# Antibody Fv variants against an OsmC/Ohr family protein

The target was an OsmC/Ohr family protein from Lactobacillales: MKRIYHTEVVNDQGLKGAAYVKGNHELSVVTSSPTSIEAGTNPEQLIGLSWATCFNSTIEILLQNKGIKKKSRVDVHIDYCEDENTKEHFFEMKAYAAIDGLTNDEAAIYIDAAEKRCPVSKIIGDYPYASYEVVPYSE

The starting Fv was: VH: QVQLVQSGAEVKKPGASVKVSCKAFGYTDDYPLLHWVRQAPGQGLEWVGWINLKSGFTNYAQKFQGRVTMTRDTSISTAYMELSRLRSDDTAVYYCAREYRRRNFFYIWGQGTMVTVSS VL: DIQMTQSPSSVSASVGDRVTIACRASESIYYNLNWYQQRPGKAPQLLIYAISTLKSGVPSRFSGSGSGTDFTLTINSLQPEDFATYYCQQQSGRSATFGGGTKLEIK

Co-folded model of the target and the binder:
């Protein structure tokens, strides 16, 4: 195994303070409960941002490999849910991916390949409450 | 190239159980959810639930909770749906269906299994 | 949870006609709207996914449109093989919900 990049992130205050990347002048974000009126991020937003970034950057790589200079976009919707029978909580995760200037069928070739290649999608694995779809591009 | 083939028609009395099978042929998709959908005569489509063929985990529609059990036998690429304490309004065609990857539509359907519940 | 309402429940039409079928969701479902065709005695078959994308092999006389909660299936220039029942459907990874169906009959 070859290690290409390393980072260390910390949360020691839960939803009542900060989460941060170790190092000088690295990213720090304020956390708050998703149901609070207080400003701040939460696991839903962080995992959504992570998947959108990984998925879209993988689409961009695949397009670049084919010499295609078209914009792509990934919107991720995250819902915090409760199973009414078991009372267990979970995230429902839906990605909507688009490539400008391609039909949905043409875009699906690259989007399906990117979803398979994306490391965050590999972590999601067989998780039944995650899905993606190919949609028309919009700003 | 992927085909879902279901077991044959069943006639049952009220209070009995029925177990319908769904066997996959030519399957190459690694996405593991198999759904069951039923249709009473002259009626619309009703989702029953899904089973994850890899893990065996299940999710049932509330209406069927406590009466439906979904299982699978991966050695023969076969899923099962068992419905207990049958009533006459369980008379329906029962379909299995699979998604294409983790995209949210039913791409491949079995041919259906008629289950008739009558005294 | 999410209810899907189709209208009309049936339509009588002739070969060559244009038919429009409406589907309404009880809450916004974004792009998670599919259409299925079911011929008598057969399993349903996917027709359109993501509101407007035709499954490969579906004739261009079929089209889907809409957004949010209101969606439409349109069939231009009906052919004899189009007389079937049509279902809208929303799906998430948790569950699926179908509309009540629209039976399209020859006049």
């Amino acid at each position: 195994m070859k290690r290409i990049y390393h980072t260390e992130v910390v949360n020691d205050q839960g939803l009542k303070g900060a989460a941060y990347v170790k190092g000088n002048h690295e990213l720090s974000v304020v956390t708050s409960s998703p149901t609070s009126i207080e400003a701040g991020t939460n696991p839903e937003q962080l995992i959504g941002l992570s998947w959108a970034t990984c998925f879209n950057s993988t689409i961009e790589i695949l397009l670049q490999n084919k010499g295609i200079k078209k914009k792509s976009r990934v919107d991720v919707h995250i819902d915090y849910c409760e199973d009414e029978n078991t009372k267990e909580h979970f995230f429902e995760m839906k990605a909507y991916a688009a490539i400008d200037g391609l039909t949905n069928d043409e875009a699906a070739i690259y989007i399906d390949a990117a979803e398979k290649r994306c490391p965050v999608s590999k972590i999601i694995g067989d998780y039944p409450y995650a899905s993606y779809e190919v949609v028309p591009y919009s700003e | 190239q992927v085909q879902l083939v279901q077991s044959g028609a069943e006639v049952k009395k009220p209070g009995a159980s029925v177990k319908v099978s769904c066997k996959a042929f030519g399957y190459t998709d690694d996405y593991p959810l198999l759904h069951w959908v039923r249709q009473a005569p002259g009626q619309g489509l009703e989702w029953v639930g899904w089973i994850n063929l890899k893990s065996g985990f299940t999710n049932y529609a509330q209406k069927f909770q406590g009466r439906v059990t979904m299982t699978r036998d991966t050695s023969i690429s076969t899923a099962y749906m068992e419905l207990s304490r049958l009533r006459s309004d369980d008379t329906a065609v029962y379909y299995c269906a699979r998604e294409y990857r983790r995209r949210n539509f039913f791409y491949i359907w079995g041919q259906g299994t008629m289950v008739t519940v009558s005294s | 949870d999410i209810q899907m309402t189709q209208s009309p429940s049936s339509v009588s039409a002739s070969v060559g006609d244009r038919v429009t079928i409406a589907c309404r969701a009880s809450e916004s479902i974004y792009y998670n709207l599919n259409w299925y065709q079911q011929r008598p005695g057969k399993a349903p078959q996917l027709l359109i996914y993501a509101i407007s994308t035709l499954k490969s092999g579906v004739p261009s006389r079929f089209s889907g449109s809409g957004s949010g909660t209101d969606f439409t299936l349109t069939i231009n220039s009906l052919q004899p093989e189009d007389f079937a029942t049509y279902y809208c459907q929303q799906q998430s990874g948790r569950s699926a919900t179908f509309g009540g169906g629209t039976k399209l009959e020859i006049k």

All structures and binding outcomes described here were computed rather than measured.

## CDR-H2 and CDR-L3 around the target's Asp126–Tyr129 loop

The first step combined H:N52S with L:G93A, and computed binding went up. (H: and L: mark the heavy and light chains, each numbered sequentially; target residues have no prefix.) H:Asn52 in CDR-H2 had only grazed Asp126, and the serine made no lasting contact at this stage. In CDR-L3, L:Ala93 kept the glycine's backbone hydrogen bond to Glu92 and also rested against Tyr129. A methyl group against an aromatic ring was a plausible source of the gain, although neither mutation was tested alone. This variant became the reference, meaning the best design so far, on which each new step was built and against which it was judged.

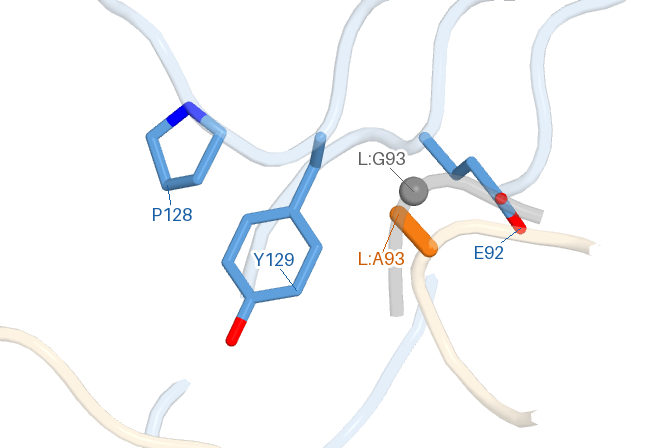
L:G93A is shown near Glu92, Pro128 and Tyr129, with the old side chain in gray, the new one in orange and target residues in blue. Only one of the repeated predictions is pictured each time, with dashes for its possible hydrogen bonds; the text counts only contacts that most of the models share.

H:W50Y together with L:A93M gave a poorer predicted binder, so the reference stayed as it was. H:Trp50 had lain against Pro128 and Tyr129, which the smaller tyrosine hardly reached. H:Phe57 picked up contact with those residues, while H:Leu33 lost Pro128. L:Met93 made the same contacts as the alanine, with nothing to show for its extra length. Losing the broad indole surface may have been the cost, but the methionine could not be cleared of blame.

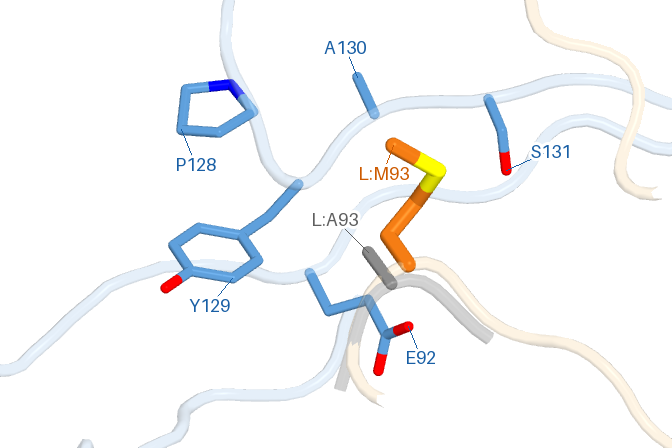
L:A93M is shown with Glu92 and the target stretch from Pro128 to Ser131.

## CDR-L1 and CDR-L3 on the target's strands

With the single mutation L:Y31T, computed binding went down sharply, and the tyrosine was retained. L:Tyr31 in CDR-L1 had spanned Tyr96, Val135 and Pro136, whereas threonine reached only Val135. This largely nonpolar patch seemed to need a wide, flat side chain, which a short, branched one could not replace.

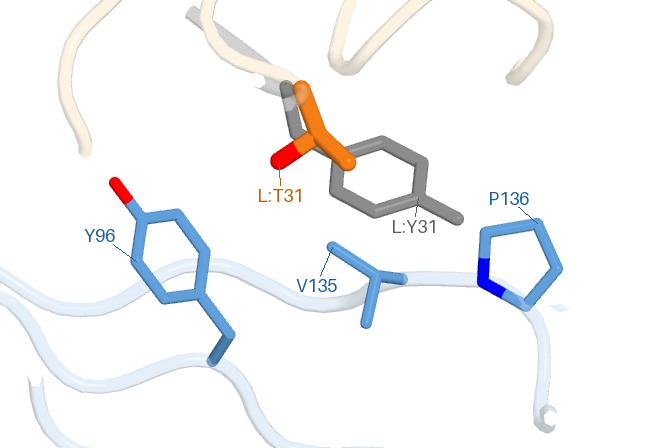
L:Y31T is shown beside Tyr96, Val135 and Pro136.

The next step, H:F106M plus L:R94S, was predicted to be helpful, and both mutations entered the reference. In the previous reference, L:Arg94 had leaned on Cys81 and Phe90 and formed a salt bridge with Glu92. Serine instead hydrogen-bonded to Glu92 through its backbone and side chain, and sat against Tyr129. Neither residue at H:106 in CDR-H3 touched the target consistently, so any effect there was presumably indirect.

Contacts also shifted farther away. H:Phe57 met Pro128, H:Arg102 bonded to the Ala130 backbone and H:Asn104 bonded to Lys94, while H:Leu33 left Pro128 and H:Arg102 gave up its salt bridge with Glu115. The gain could have come from either mutation or from their combined effect on the loops.

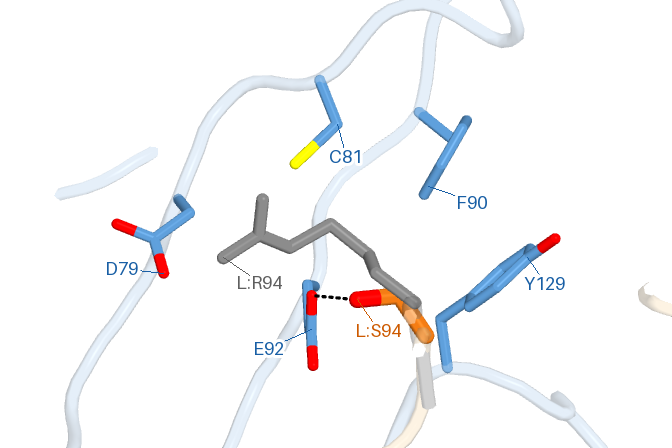
L:R94S is shown among Asp79, Cys81, Phe90, Glu92 and Tyr129.

## CDR-H1 beside Asp126

H:L33N produced a better predicted binder and was carried forward. By then H:Leu33 had no stable contact with the target, and the asparagine only brushed Asp126. Elsewhere, H:Arg101 no longer sat close to the like charge of Lys116. A polar amide may have suited the acidic neighborhood better than an idle leucine, and reduced repulsion may have helped, but the direct contacts explained little.

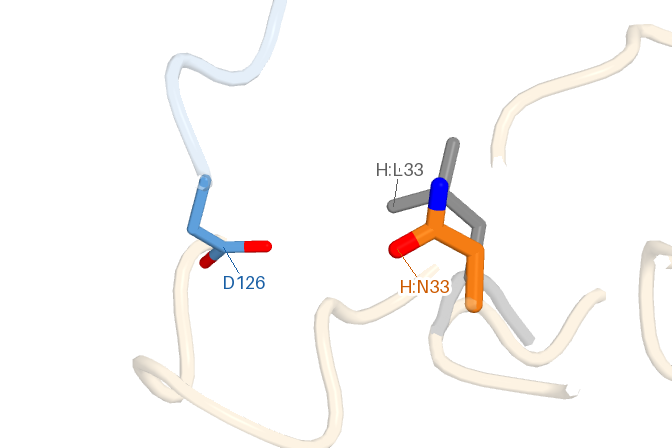
H:L33N is shown next to Asp126.

## CDR-H3 and the light framework around Glu133

Pairing H:F105T with L:Y49R was predicted to be harmful, and neither was kept. H:Phe105 in CDR-H3 and the framework residue L:Tyr49 had both pressed against Glu133. Afterwards the threonine scarcely reached it, while the arginine formed a salt bridge with it. H:Arg101 also came close to Lys116 again. Charged groups must shed water to pair up, and the new salt bridge apparently did not repay the loss of the aromatic contacts.

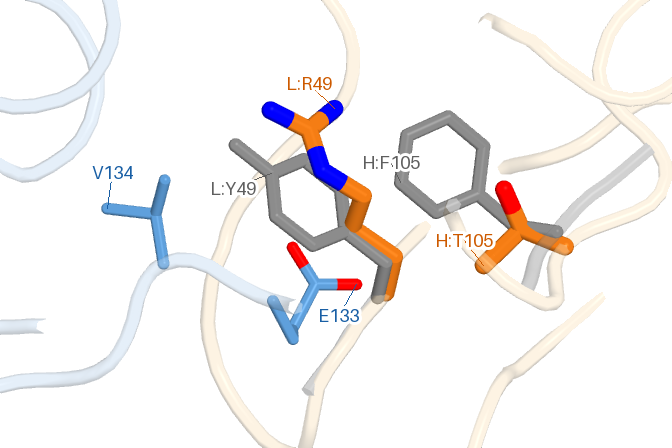
L:Y49R and H:F105T are shown with Glu133 and Val134.

H:R103I with H:N104S made a far poorer predicted binder and was discarded. H:Arg103 had formed salt bridges with Asp112 on a helix and Glu133 on a strand, while lying along Tyr132, Glu133 and Val134. Isoleucine kept only a contact with Glu133. H:Ser104 preserved the asparagine's hydrogen bond to Lys94 and added a backbone bond to Glu133, but lost Ser131.

Nearby, H:Arg101 lost its links to Glu115, Tyr132 and the Asp112 backbone. New salt bridges from H:Arg101 to Asp112 and from H:Lys54 to Asp126 did not compensate, nor did a hydrogen bond from L:Tyr30 to Asp75. Removing a long cation from between acidic residues was the likeliest cause, though the serine may have contributed.

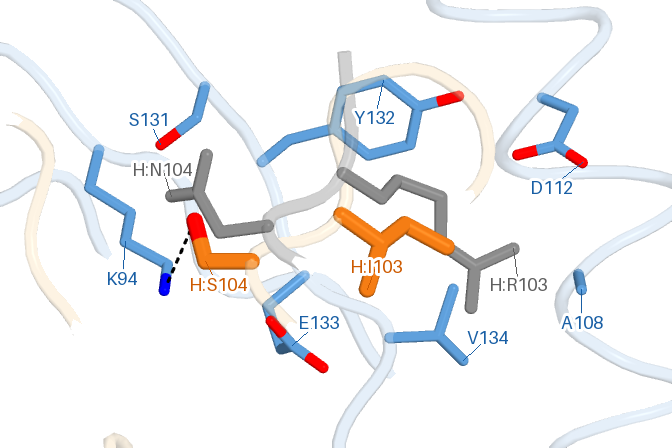
H:R103I and H:N104S are shown with target residues including Lys94, Asp112 and Ser131 to Val134.

## Packing at Pro128–Tyr129 and Glu133

Computed binding went down with H:F57V, so phenylalanine stayed at this CDR-H2 position. Its ring had covered Pro128 and Tyr129, but valine touched only the proline. H:Arg101 gained a salt bridge with Asp112 and L:Ala93 settled against Glu92, yet these did not make up the difference. The position appeared to need enough reach to meet Tyr129.

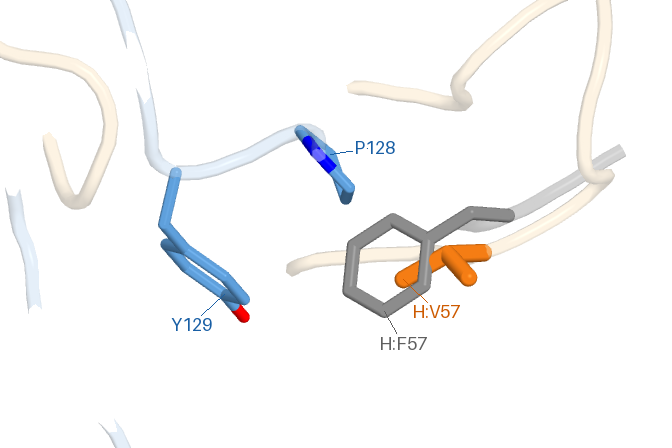
H:F57V is shown against Pro128 and Tyr129.

L:A50W, in CDR-L2, was predicted to be very harmful and was not adopted. The alanine had simply rested on Glu133, whereas tryptophan hydrogen-bonded to it and extended onto Val134. However, H:Arg103 lost its salt bridge and packing with Glu133, H:Asn104 lost its bond to Lys94, and H:Arg101 approached Lys116. New hydrogen bonds from H:Ser55 and H:Arg102 to Asp126 did not offset this. The indole probably crowded CDR-H3, so that a residue with richer contacts of its own damaged the interface as a whole.

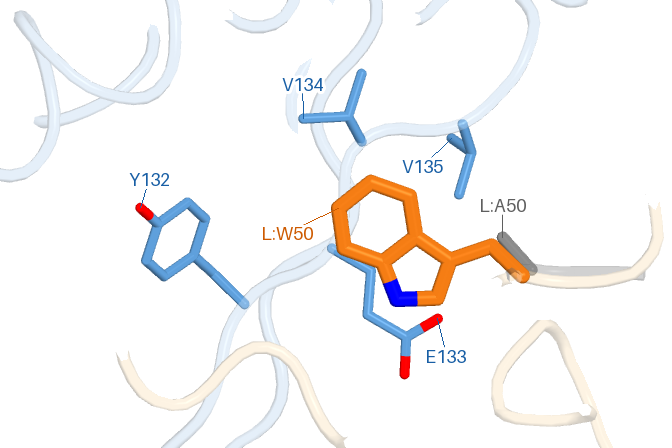
L:A50W is shown beside the target strand from Tyr132 to Val135.

## Basic heavy-chain residues and the CDR-L3 contact at Glu92

The step combining H:R102K and L:A93Y lowered computed binding, leaving the reference unchanged. H:Arg102 had formed a salt bridge with Asp126 and hydrogen bonds to the backbones of Tyr127 and Ala130. Lysine bonded to the Gly125 and Tyr127 backbones and kept the main-chain pairing with Tyr132, but lacked the salt bridge.

L:Tyr93 contacted Phe90, Glu92 and Tyr129 but gave up the backbone hydrogen bond to Glu92. The bond from L:Ser94 to Glu92 also disappeared, as did those from H:Asn104 and L:Asn32 to Lys94. The bulky ring may have disturbed this polar network, although this step could not separate the mutations.

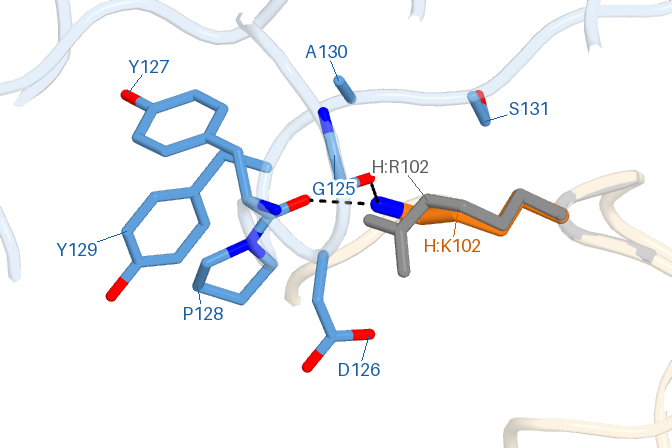
H:R102K is shown along the target segment from Gly125 to Ser131.

H:K54R was predicted to be harmless but offered no clear gain, so the lysine remained. Both side chains lay against Asp126 from CDR-H2, and arginine added a salt bridge. That ion pair may have been worth little because H:Arg102 already paired with the same aspartate.

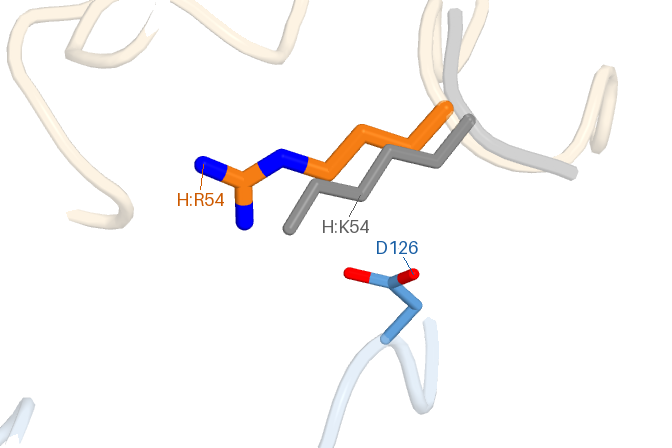
H:K54R is shown beside Asp126.

Computed binding also held about level with L:S94M, which was not taken up. Methionine traded the serine's hydrogen bond to Glu92 for packing against Cys81, Phe90 and Glu92, and still touched Tyr129. H:Arg101 again lay near Lys116. The position seemed to accept either a small hydrogen-bonding residue or a flexible nonpolar one.

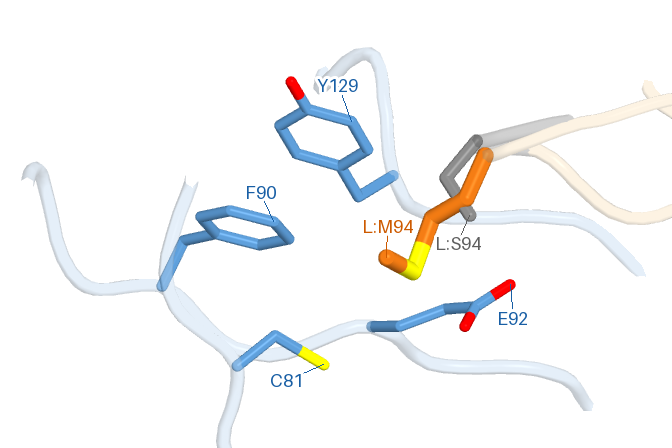
L:S94M is shown with Cys81, Phe90, Glu92 and Tyr129.

A variant carrying H:R103H and L:S94L was a poorer predicted binder and was set aside. Histidine hydrogen-bonded to Asp112 and the Tyr132 backbone and stayed against Tyr132 and Glu133, but the arginine's salt bridges and its Val134 contact were gone. Leucine, much like methionine, exchanged the Glu92 hydrogen bond for packing, here with Phe90, Glu92 and Tyr129. H:Arg101 was near Lys116 here too. Since a similar exchange at L:94 had been tolerated, suspicion fell mainly on the shorter, mostly uncharged histidine.

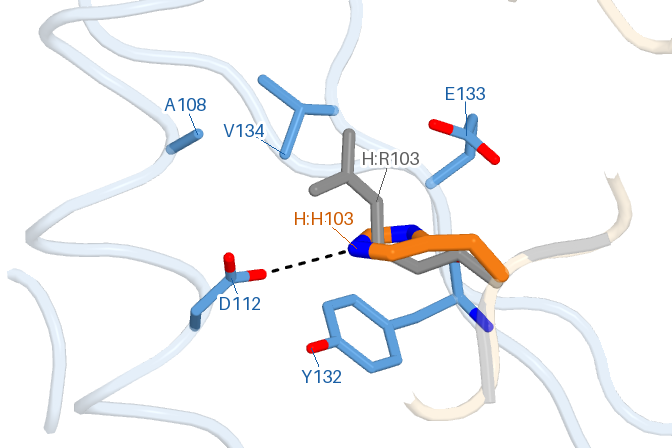
H:R103H is shown with Ala108, Asp112, Tyr132, Glu133 and Val134.

When H:N104P was combined with L:S94R, computed binding went down, and the reference stood. Proline touched Glu133 but could not supply the asparagine's hydrogen bonds to Lys94 and Ser131. H:Arg103 also lost its packing with Glu133, and L:Asn32 its bond to Lys94. The restored L:Arg94 formed a salt bridge with Glu92 and touched Phe90, but left Tyr129. Proline may have strained CDR-H3, though arginine at L:94 had also been on the losing side of an earlier comparison.

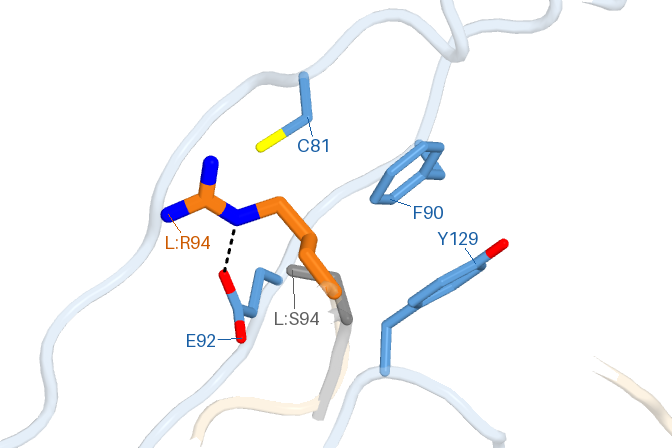
L:S94R is shown among Cys81, Phe90, Glu92 and Tyr129.

H:S52A with H:R102K left computed binding about the same and did not replace the reference. H:Ser52 had by then acquired a hydrogen bond to Asp126, which alanine could not make. H:Lys102 lost the arginine's contacts with Asp126, Tyr127 and Ala130, but bonded to the Gly125 backbone and kept the main-chain bond with Tyr132. These side-chain links to Asp126 therefore looked dispensable. The result also suggested that L:A93Y had been the more damaging partner in the earlier step with H:R102K.

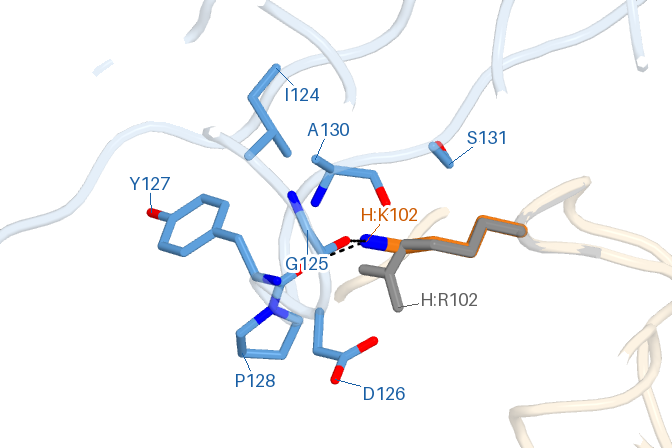
H:R102K is shown with Ile124 to Pro128, Ala130 and Ser131.

## The whole interface

The best design carried H:L33N, H:N52S, H:F106M, L:G93A and L:R94S. It was a far better predicted binder than the start, and its interface was modelled with confidence.

Its sequence was: VH: QVQLVQSGAEVKKPGASVKVSCKAFGYTDDYPNLHWVRQAPGQGLEWVGWISLKSGFTNYAQKFQGRVTMTRDTSISTAYMELSRLRSDDTAVYYCAREYRRRNFMYIWGQGTMVTVSS VL: DIQMTQSPSSVSASVGDRVTIACRASESIYYNLNWYQQRPGKAPQLLIYAISTLKSGVPSRFSGSGSGTDFTLTINSLQPEDFATYYCQQQSASSATFGGGTKLEIK

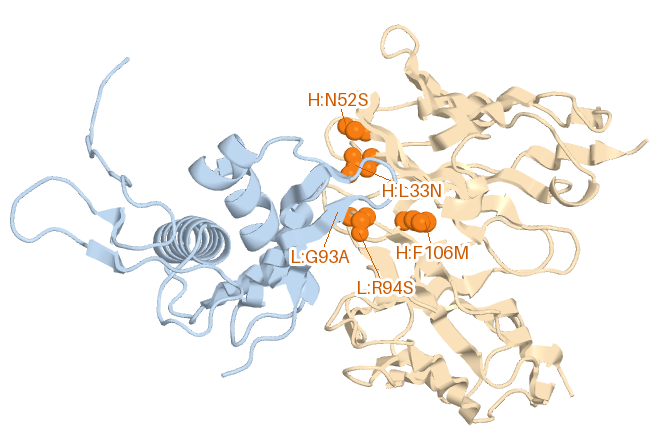
The final complex is shown with the target in pale blue, the binder in pale orange and the side chains that differ from the start as orange spheres.

In CDR-H3, the predictions favored a long, positively charged side chain at H:103, where arginine joined Asp112 to Glu133. They also favored a polar amide at H:104, bonding to Lys94 and Ser131. Every variant that replaced either residue fared worse, though always with a second mutation present. H:Arg101 engaged Glu115 and Tyr132 but was never varied, and H:102 appeared to tolerate lysine while keeping its backbone bond to Tyr132.

Around that loop, the predictions favored aromatic rings. The clearest cases were L:Tyr31 over Tyr96, Val135 and Pro136, and H:Phe57 over Pro128 and Tyr129. Paired mutations gave less direct support to H:Trp50, H:Phe105 and L:Tyr49. Alanine suited L:50 and L:93, serine or methionine served at L:94, and asparagine was preferred to leucine at H:33.

The changes to avoid, as modelled, were shrinking the aromatic contacts, removing the charge at H:103, and adding bulk at L:50 or, less certainly, L:93. An extra salt bridge was not by itself a sign of better computed binding, especially when it came at the expense of existing packing.